Student: The target is a Macro domain-containing protein from Savagea: MIEYVNLDIFKSKADAIVNPVNTVGVMGAGLAKLFAERYPKMEKEYVQLCEDGKLRVGMLHWYESDDYWLVNFPTKAHYENLSKLAYIEAGLKTFVATYKNYPIESISFPQLGSGLGGLVWEDVRQLMERYLQDLPLHIYIHVPPFHDA

The starting minibinder is: QLFINGNVVPFGDKEQDRIRSVVERLYEEEGEEPEDLEEYIDEYFALLFLLAIDNPEELKKILKDEDKLYEYLKSDEFEELFDEYFGEDEDDQ

Co-folded model of the target and the binder:
Amino acid sequence: MIEYVNLDIFKSKADAIVNPVNTVGVMGAGLAKLFAERYPKMEKEYVQLCEDGKLRVGMLHWYESDDYWLVNFPTKAHYENLSKLAYIEAGLKTFVATYKNYPIESISFPQLGSGLGGLVWEDVRQLMERYLQDLPLHIYIHVPPFHDA
Amino acid sequence: QLFINGNVVPFGDKEQDRIRSVVERLYEEEGEEPEDLEEYIDEYFALLFLLAIDNPEELKKILKDEDKLYEYLKSDEFEELFDEYFGEDEDDQ
Repeated sequence: MIEYVNLDIFKSKADAIVNPVNTVGVMGAGLAKLFAERYPKMEKEYVQLCEDGKLRVGMLHWYESDDYWLVNFPTKAHYENLSKLAYIEAGLKTFVATYKNYPIESISFPQLGSGLGGLVWEDVRQLMERYLQDLPLHIYIHVPPFHDA
Repeated sequence: QLFINGNVVPFGDKEQDRIRSVVERLYEEEGEEPEDLEEYIDEYFALLFLLAIDNPEELKKILKDEDKLYEYLKSDEFEELFDEYFGEDEDDQ
């Protein structure tokens, strides 16, 4: 079930929240910078995974914080690159295949790849609905006010 | 590693090294500038992840043999798929 909300993702009531990241280990701008400021232990683990080549486009990094499961979701390879729909699709397929390994009943997604990533939101939205709509999860998609802009 | 419905996708360290090696070979044959190599590699990895989720048994056979992987990545079918996902941003130009 997908519900669109205009709430700050850090105020979500969901079990998990998704953080859009690159794979070179930099949470330096946009939403990812806010995640790094709030979850420095998660950031340290993410950096180590990137340095070790253990987080690539299509993979997901799950981290249990004190309040949420954090899901680092690569939407671009390098922070200077634009996002691509294929990167988001690969991560969504992985999410569908692997989310049952984690004790979640609900998850909050931002608008993946459409802020600093440069993708058109409607294209990303259709892709997200295609993979997420029929999952036995309560899915929140956080839309305006602009979290990534 | 990636898990799909309880199965491990064969993208361990050996498979990743093989993929990188074959993509580097393709890149050299095309004569492209070195600074784009890592993005090129990441695009191939992303597409191969998509294929592994959809058809893990077929991809497993392709990944076992470096020459088979090379021939697959050069095939017309893979090039069309690659263009579908990573083709030019200006389709109507």

Tutor: Every structure and every effect on binding here is a model's prediction, with nothing measured.

Student: What does I4V do in the binder's opening loop?

Tutor: It scores about level with the start, which stays the best design so far. Ile4 rests against the target's Ala97. With the smaller valine, the complex cannot be modelled reliably, so the tie says little about this position.

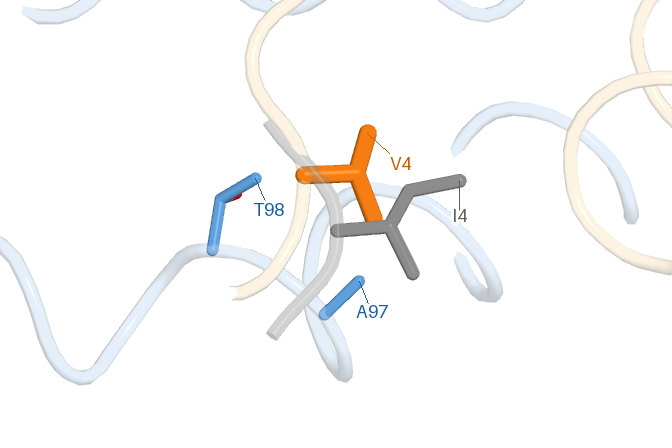
I4V near the target's Ala97 and Thr98, with the old side chain gray, the new one orange and target residues blue. These views use one predicted model apiece and draw its polar contacts as dashes; the discussion ignores those that don't recur across predictions.

Student: What about E38N and F49T together, in the binder's second helix?

Tutor: The calculation favors this mutant, and both mutations carry forward. Glu38 had no stable partner, while Asn38 grazes the target's Val24, Arg56 and Ala77. Phe49 lay against the target's Gly58 and Met59; the smaller Thr49 meets Gly58 and Ala90.

The binder also shifts. Its Gly6 and Asn7 gain backbone hydrogen bonds to the target's Tyr102 and Trp62, although its Gln16 loses a bond to Arg56. Less bulk may let the helix settle differently, but neither mutation can be credited alone.

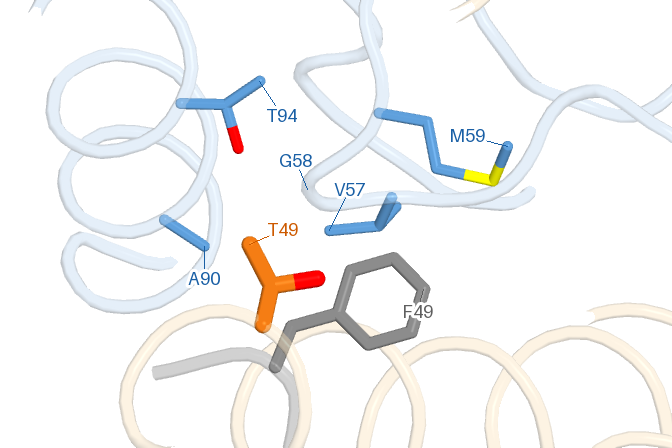
F49T among the target's Val57, Gly58, Met59, Ala90 and Thr94.

Student: And changing that new asparagine, with N38P?

Tutor: It scores below the best design so far. Proline still brushes the target's Arg56 and Ala77 but leaves Val24, and the binder's Gly6 loses its bond to Tyr102. Proline's rigid backbone and inability to donate hydrogen bonds may suit this spot poorly.

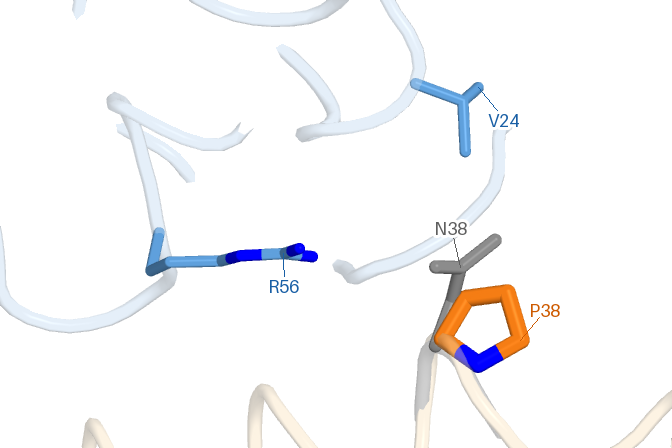
N38P beside the target's Val24 and Arg56.

Student: How do I4H and N7M fare, in the opening loop and first strand?

Tutor: The pair is disfavored. Binder residue 4 trades a light touch on the target's Asn101 for one on Lys54. Met7 nestles among the target's Leu49, Lys54, Leu55, Met59 and His61, but Asn7's backbone bond with Trp62 disappears, as does the one between binder Val9 and target Leu60. The added packing apparently cannot repay the lost strand pairing.

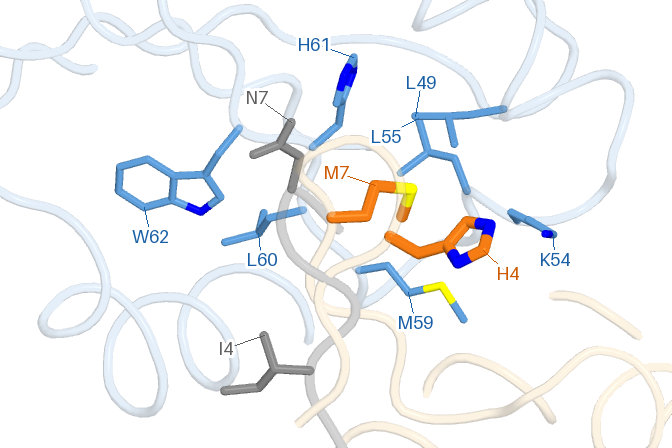
N7M and I4H, with target residues including Leu49, Lys54, Met59, His61 and Trp62.

Student: Suppose G6N in the strand comes with F45E in the second helix?

Tutor: That scores far below the best design so far, and no dependable arrangement emerges. Gly6 had bonded through its backbone to the target's Tyr102, and Phe45 had covered Arg56 and Met59. Crowding the strand or replacing a nonpolar ring with a charge could each be responsible.

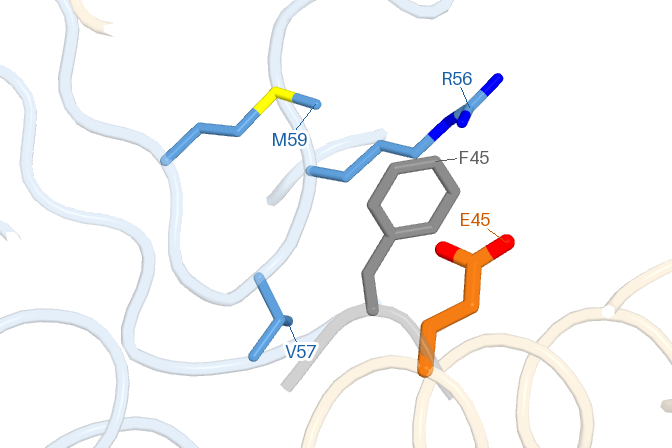
F45E near the target's Arg56, Val57 and Met59.

Student: What if position 45 stays aromatic, with F45W?

Tutor: The calculation strongly disfavors it. The model cannot place this mutant with confidence, so there are no new contacts to read. The larger ring may not fit where phenylalanine meets the target's Arg56 and Met59.

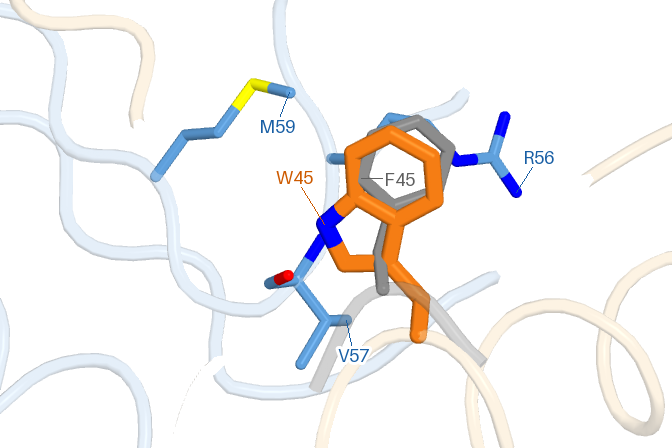
F45W by the target's Arg56, Val57 and Met59.

Student: And F45Y?

Tutor: It scores below the phenylalanine version. Tyrosine keeps both target partners, Arg56 and Met59, but the binder's Ile41 leaves Arg56 and its Asp42 loses a hydrogen bond to the Val57 backbone. Even an added hydroxyl seems to unsettle the neighbors.

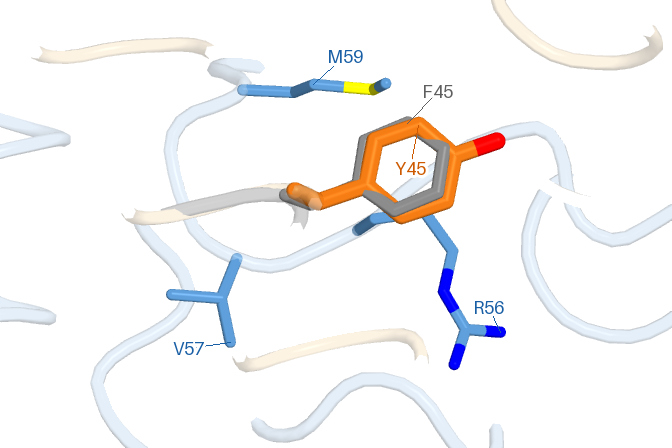
F45Y against the target's Arg56, Val57 and Met59.

Student: What comes of E43D, in the same helix?

Tutor: It is favored and joins the best design so far. Glu43 formed a salt bridge with the target's Lys84 and leaned on Tyr87. Asp43 keeps the bridge and hydrogen-bonds to Tyr87. The binder's Asn38 also gains bonds to the target's Thr23, Arg56 and Ala77 backbone, suggesting that the shorter acid seats the helix better.

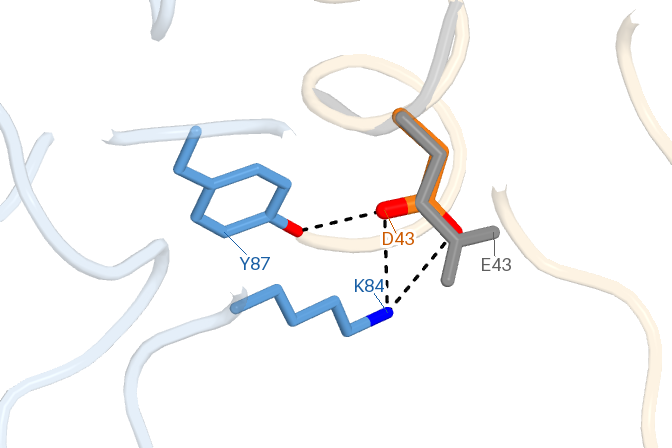
E43D with the target's Lys84 and Tyr87.

Student: How about P10W, in the loop after the strand, with E39K in the second helix?

Tutor: This mutant scores lower. Pro10 touched the target's Met59 and Thr94; Trp10 bonds to Thr94 and reaches Ala97. Lys39 still meets the target's Ala77, but puts a positive charge beside Lys84, where Glu39 had a salt bridge. Binder Asn38 loses its bonds to Thr23 and Ala77. Repulsion plausibly outweighs the new bonds along the binder's strand, though the mutations are not separated.

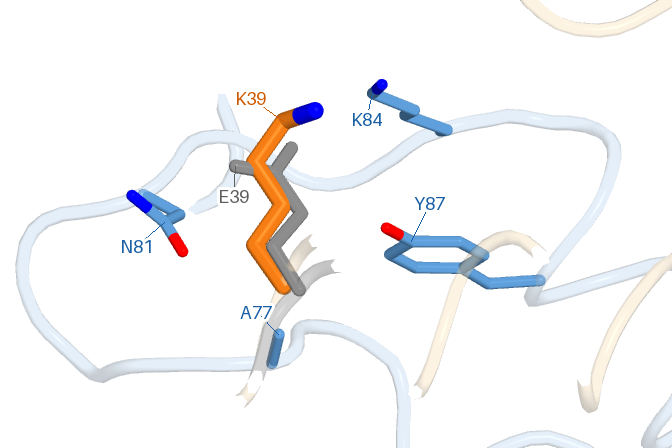
E39K near the target's Ala77, Asn81, Lys84 and Tyr87.

Student: And the helix neighbors I41E and D42Y?

Tutor: They are heavily disfavored, and the binder's placement becomes uncertain. Ile41 lay along the target's Arg56. Asp42 formed a salt bridge with that arginine and hydrogen bonds to Thr23 and the Val57 backbone. A bulky, neutral tyrosine probably cannot reproduce this network, but Glu41 may share the blame.

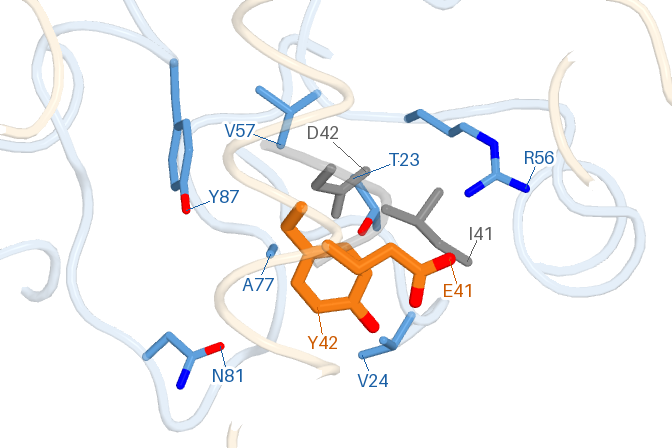
D42Y and I41E, with target residues including Thr23, Arg56, Val57 and Ala77.

Student: What happens with L2F, near the binder's N-terminus, plus F45I?

Tutor: The mutant scores far below the best design so far. Neither residue at position 2 holds a contact. Ile45 keeps the target's Arg56 but misses Met59, while binder Arg20 and Asn38 lose hydrogen bonds. That points toward position 45, where a branched side chain may not replace a flat ring.

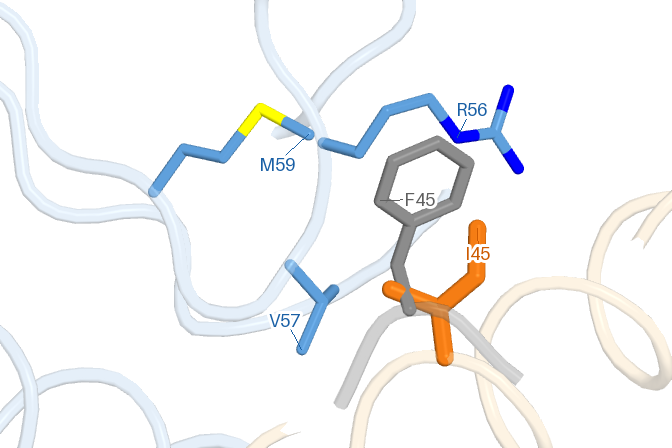
F45I beside the target's Arg56, Val57 and Met59.

Student: What does Q16W do in the first helix?

Tutor: The calculation disfavors it. Gln16 touched the target's Lys54 and Met59, and tryptophan retains only Met59. Binder Arg20 loses its bond to the target's Gly53 backbone, and Asn38 those to Thr23 and Ala77, perhaps because the bulk displaces the helices.

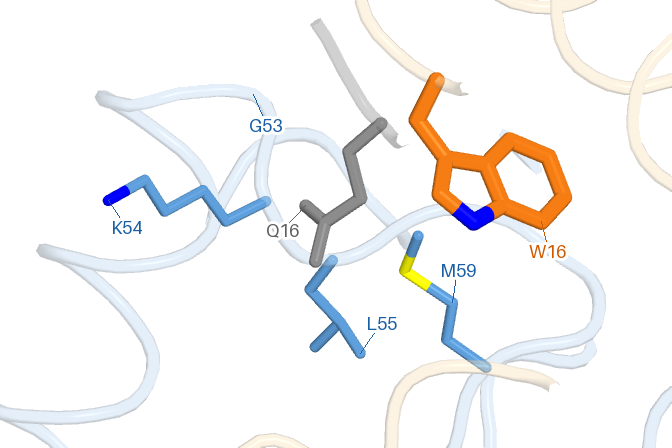
Q16W near the target's Gly53, Lys54, Leu55 and Met59.

Student: And removing an acid, with D43A?

Tutor: It scores far lower. Alanine only skims the target's Tyr87, with neither the hydrogen bond to it nor the salt bridge to Lys84. Binder Glu39 loses its own bridge to Lys84, and Asn38 sheds bonds too, so Asp43 appears to anchor this stretch.

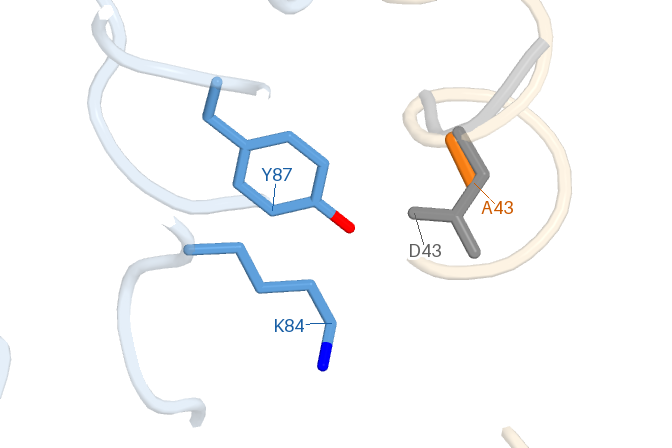
D43A facing the target's Lys84 and Tyr87.

Student: What about F86Y in the fifth helix?

Tutor: It scores about the same, so Phe86 stays. Both rings lie against the target's Lys84 and Ala86, but tyrosine gives up Tyr87. The hydroxyl seems tolerated without adding anything.

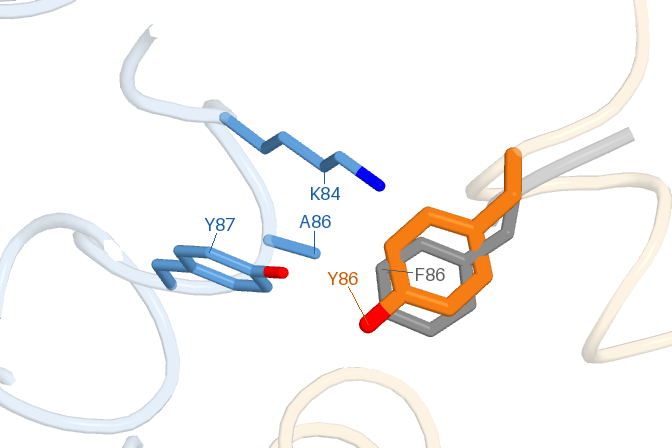
F86Y by the target's Lys84, Ala86 and Tyr87.

Student: How do E39L and T49S do, back in the second helix?

Tutor: The calculation strongly disfavors them. Leu39 meets the target's His78, giving up Ala77 and the Lys84 salt bridge. Ser49, lacking threonine's methyl group, only brushes the target's Val57, Gly58 and Ala90. Binder Arg20 and Asn38 also lose bonds. Lost charge pairing and looser packing could both contribute.

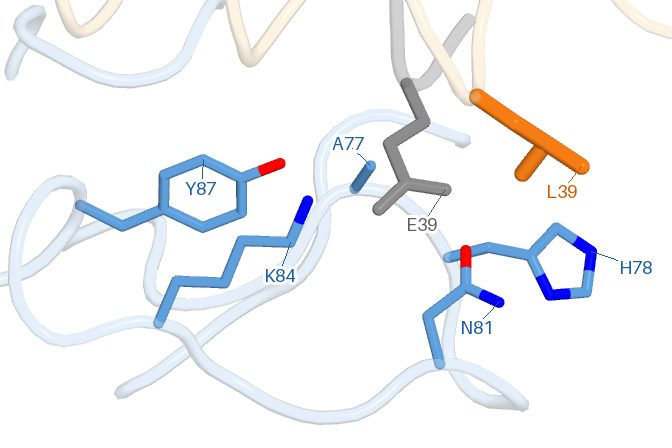
E39L with target residues including Ala77, His78 and Lys84.

Student: And V9S, just past the binder's strand?

Tutor: It scores above the best design so far and is kept. Val9 had a backbone bond with the target's Leu60 and touched Thr94 and Thr98; Ser9 rests against Met59 instead. Those changes alone do not explain the gain. However, binder Phe3 now meets the target's Tyr102 and Pro103, and Asn5 meets Tyr63, so the smaller residue may let this segment settle better.

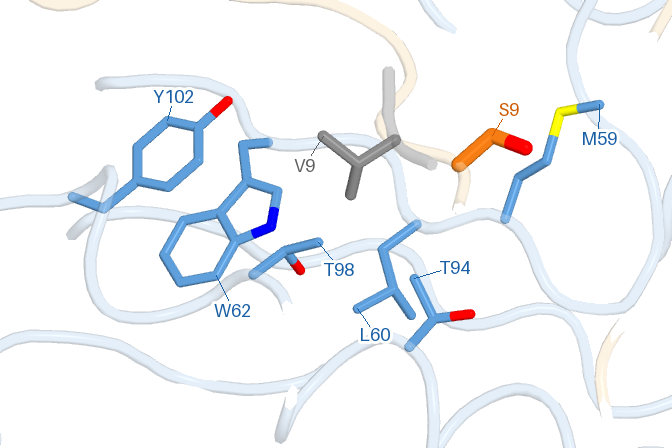
V9S among target residues including Met59, Leu60, Thr94 and Thr98.

Student: Which design is best overall?

Tutor: The one carrying V9S, E38N, E43D and F49T, which scores far above the start and has a confidently predicted interface: QLFINGNVSPFGDKEQDRIRSVVERLYEEEGEEPEDLNEYIDDYFALLTLLAIDNPEELKKILKDEDKLYEYLKSDEFEELFDEYFGEDEDDQ

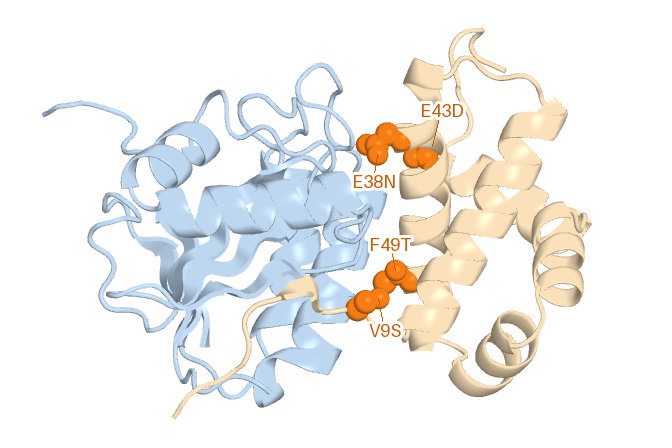
The final complex, with the target pale blue, the binder pale orange and the changed side chains as orange spheres.

Student: What does this target want from a binder?

Tutor: The predictions favor a helix with short polar side chains: binder Asn38 and Asp42 bonding around the target's Thr23 and Arg56, and acids at 39 and 43 facing Lys84. Aspartate is preferred at 43, where it also bonds to Tyr87. Phenylalanine suits position 45, over the target's Arg56 and Met59, and threonine at 49 fits against Gly58 and Ala90. Alongside, they favor a binder strand whose backbone pairs with the target's Leu60 and Trp62, followed by a small serine at 9.

They argue against losing or reversing the charges facing Lys84, proline at 38, bulk at 16 and probably 42, replacing Phe45 even with another aromatic, and trading strand pairing for side-chain packing.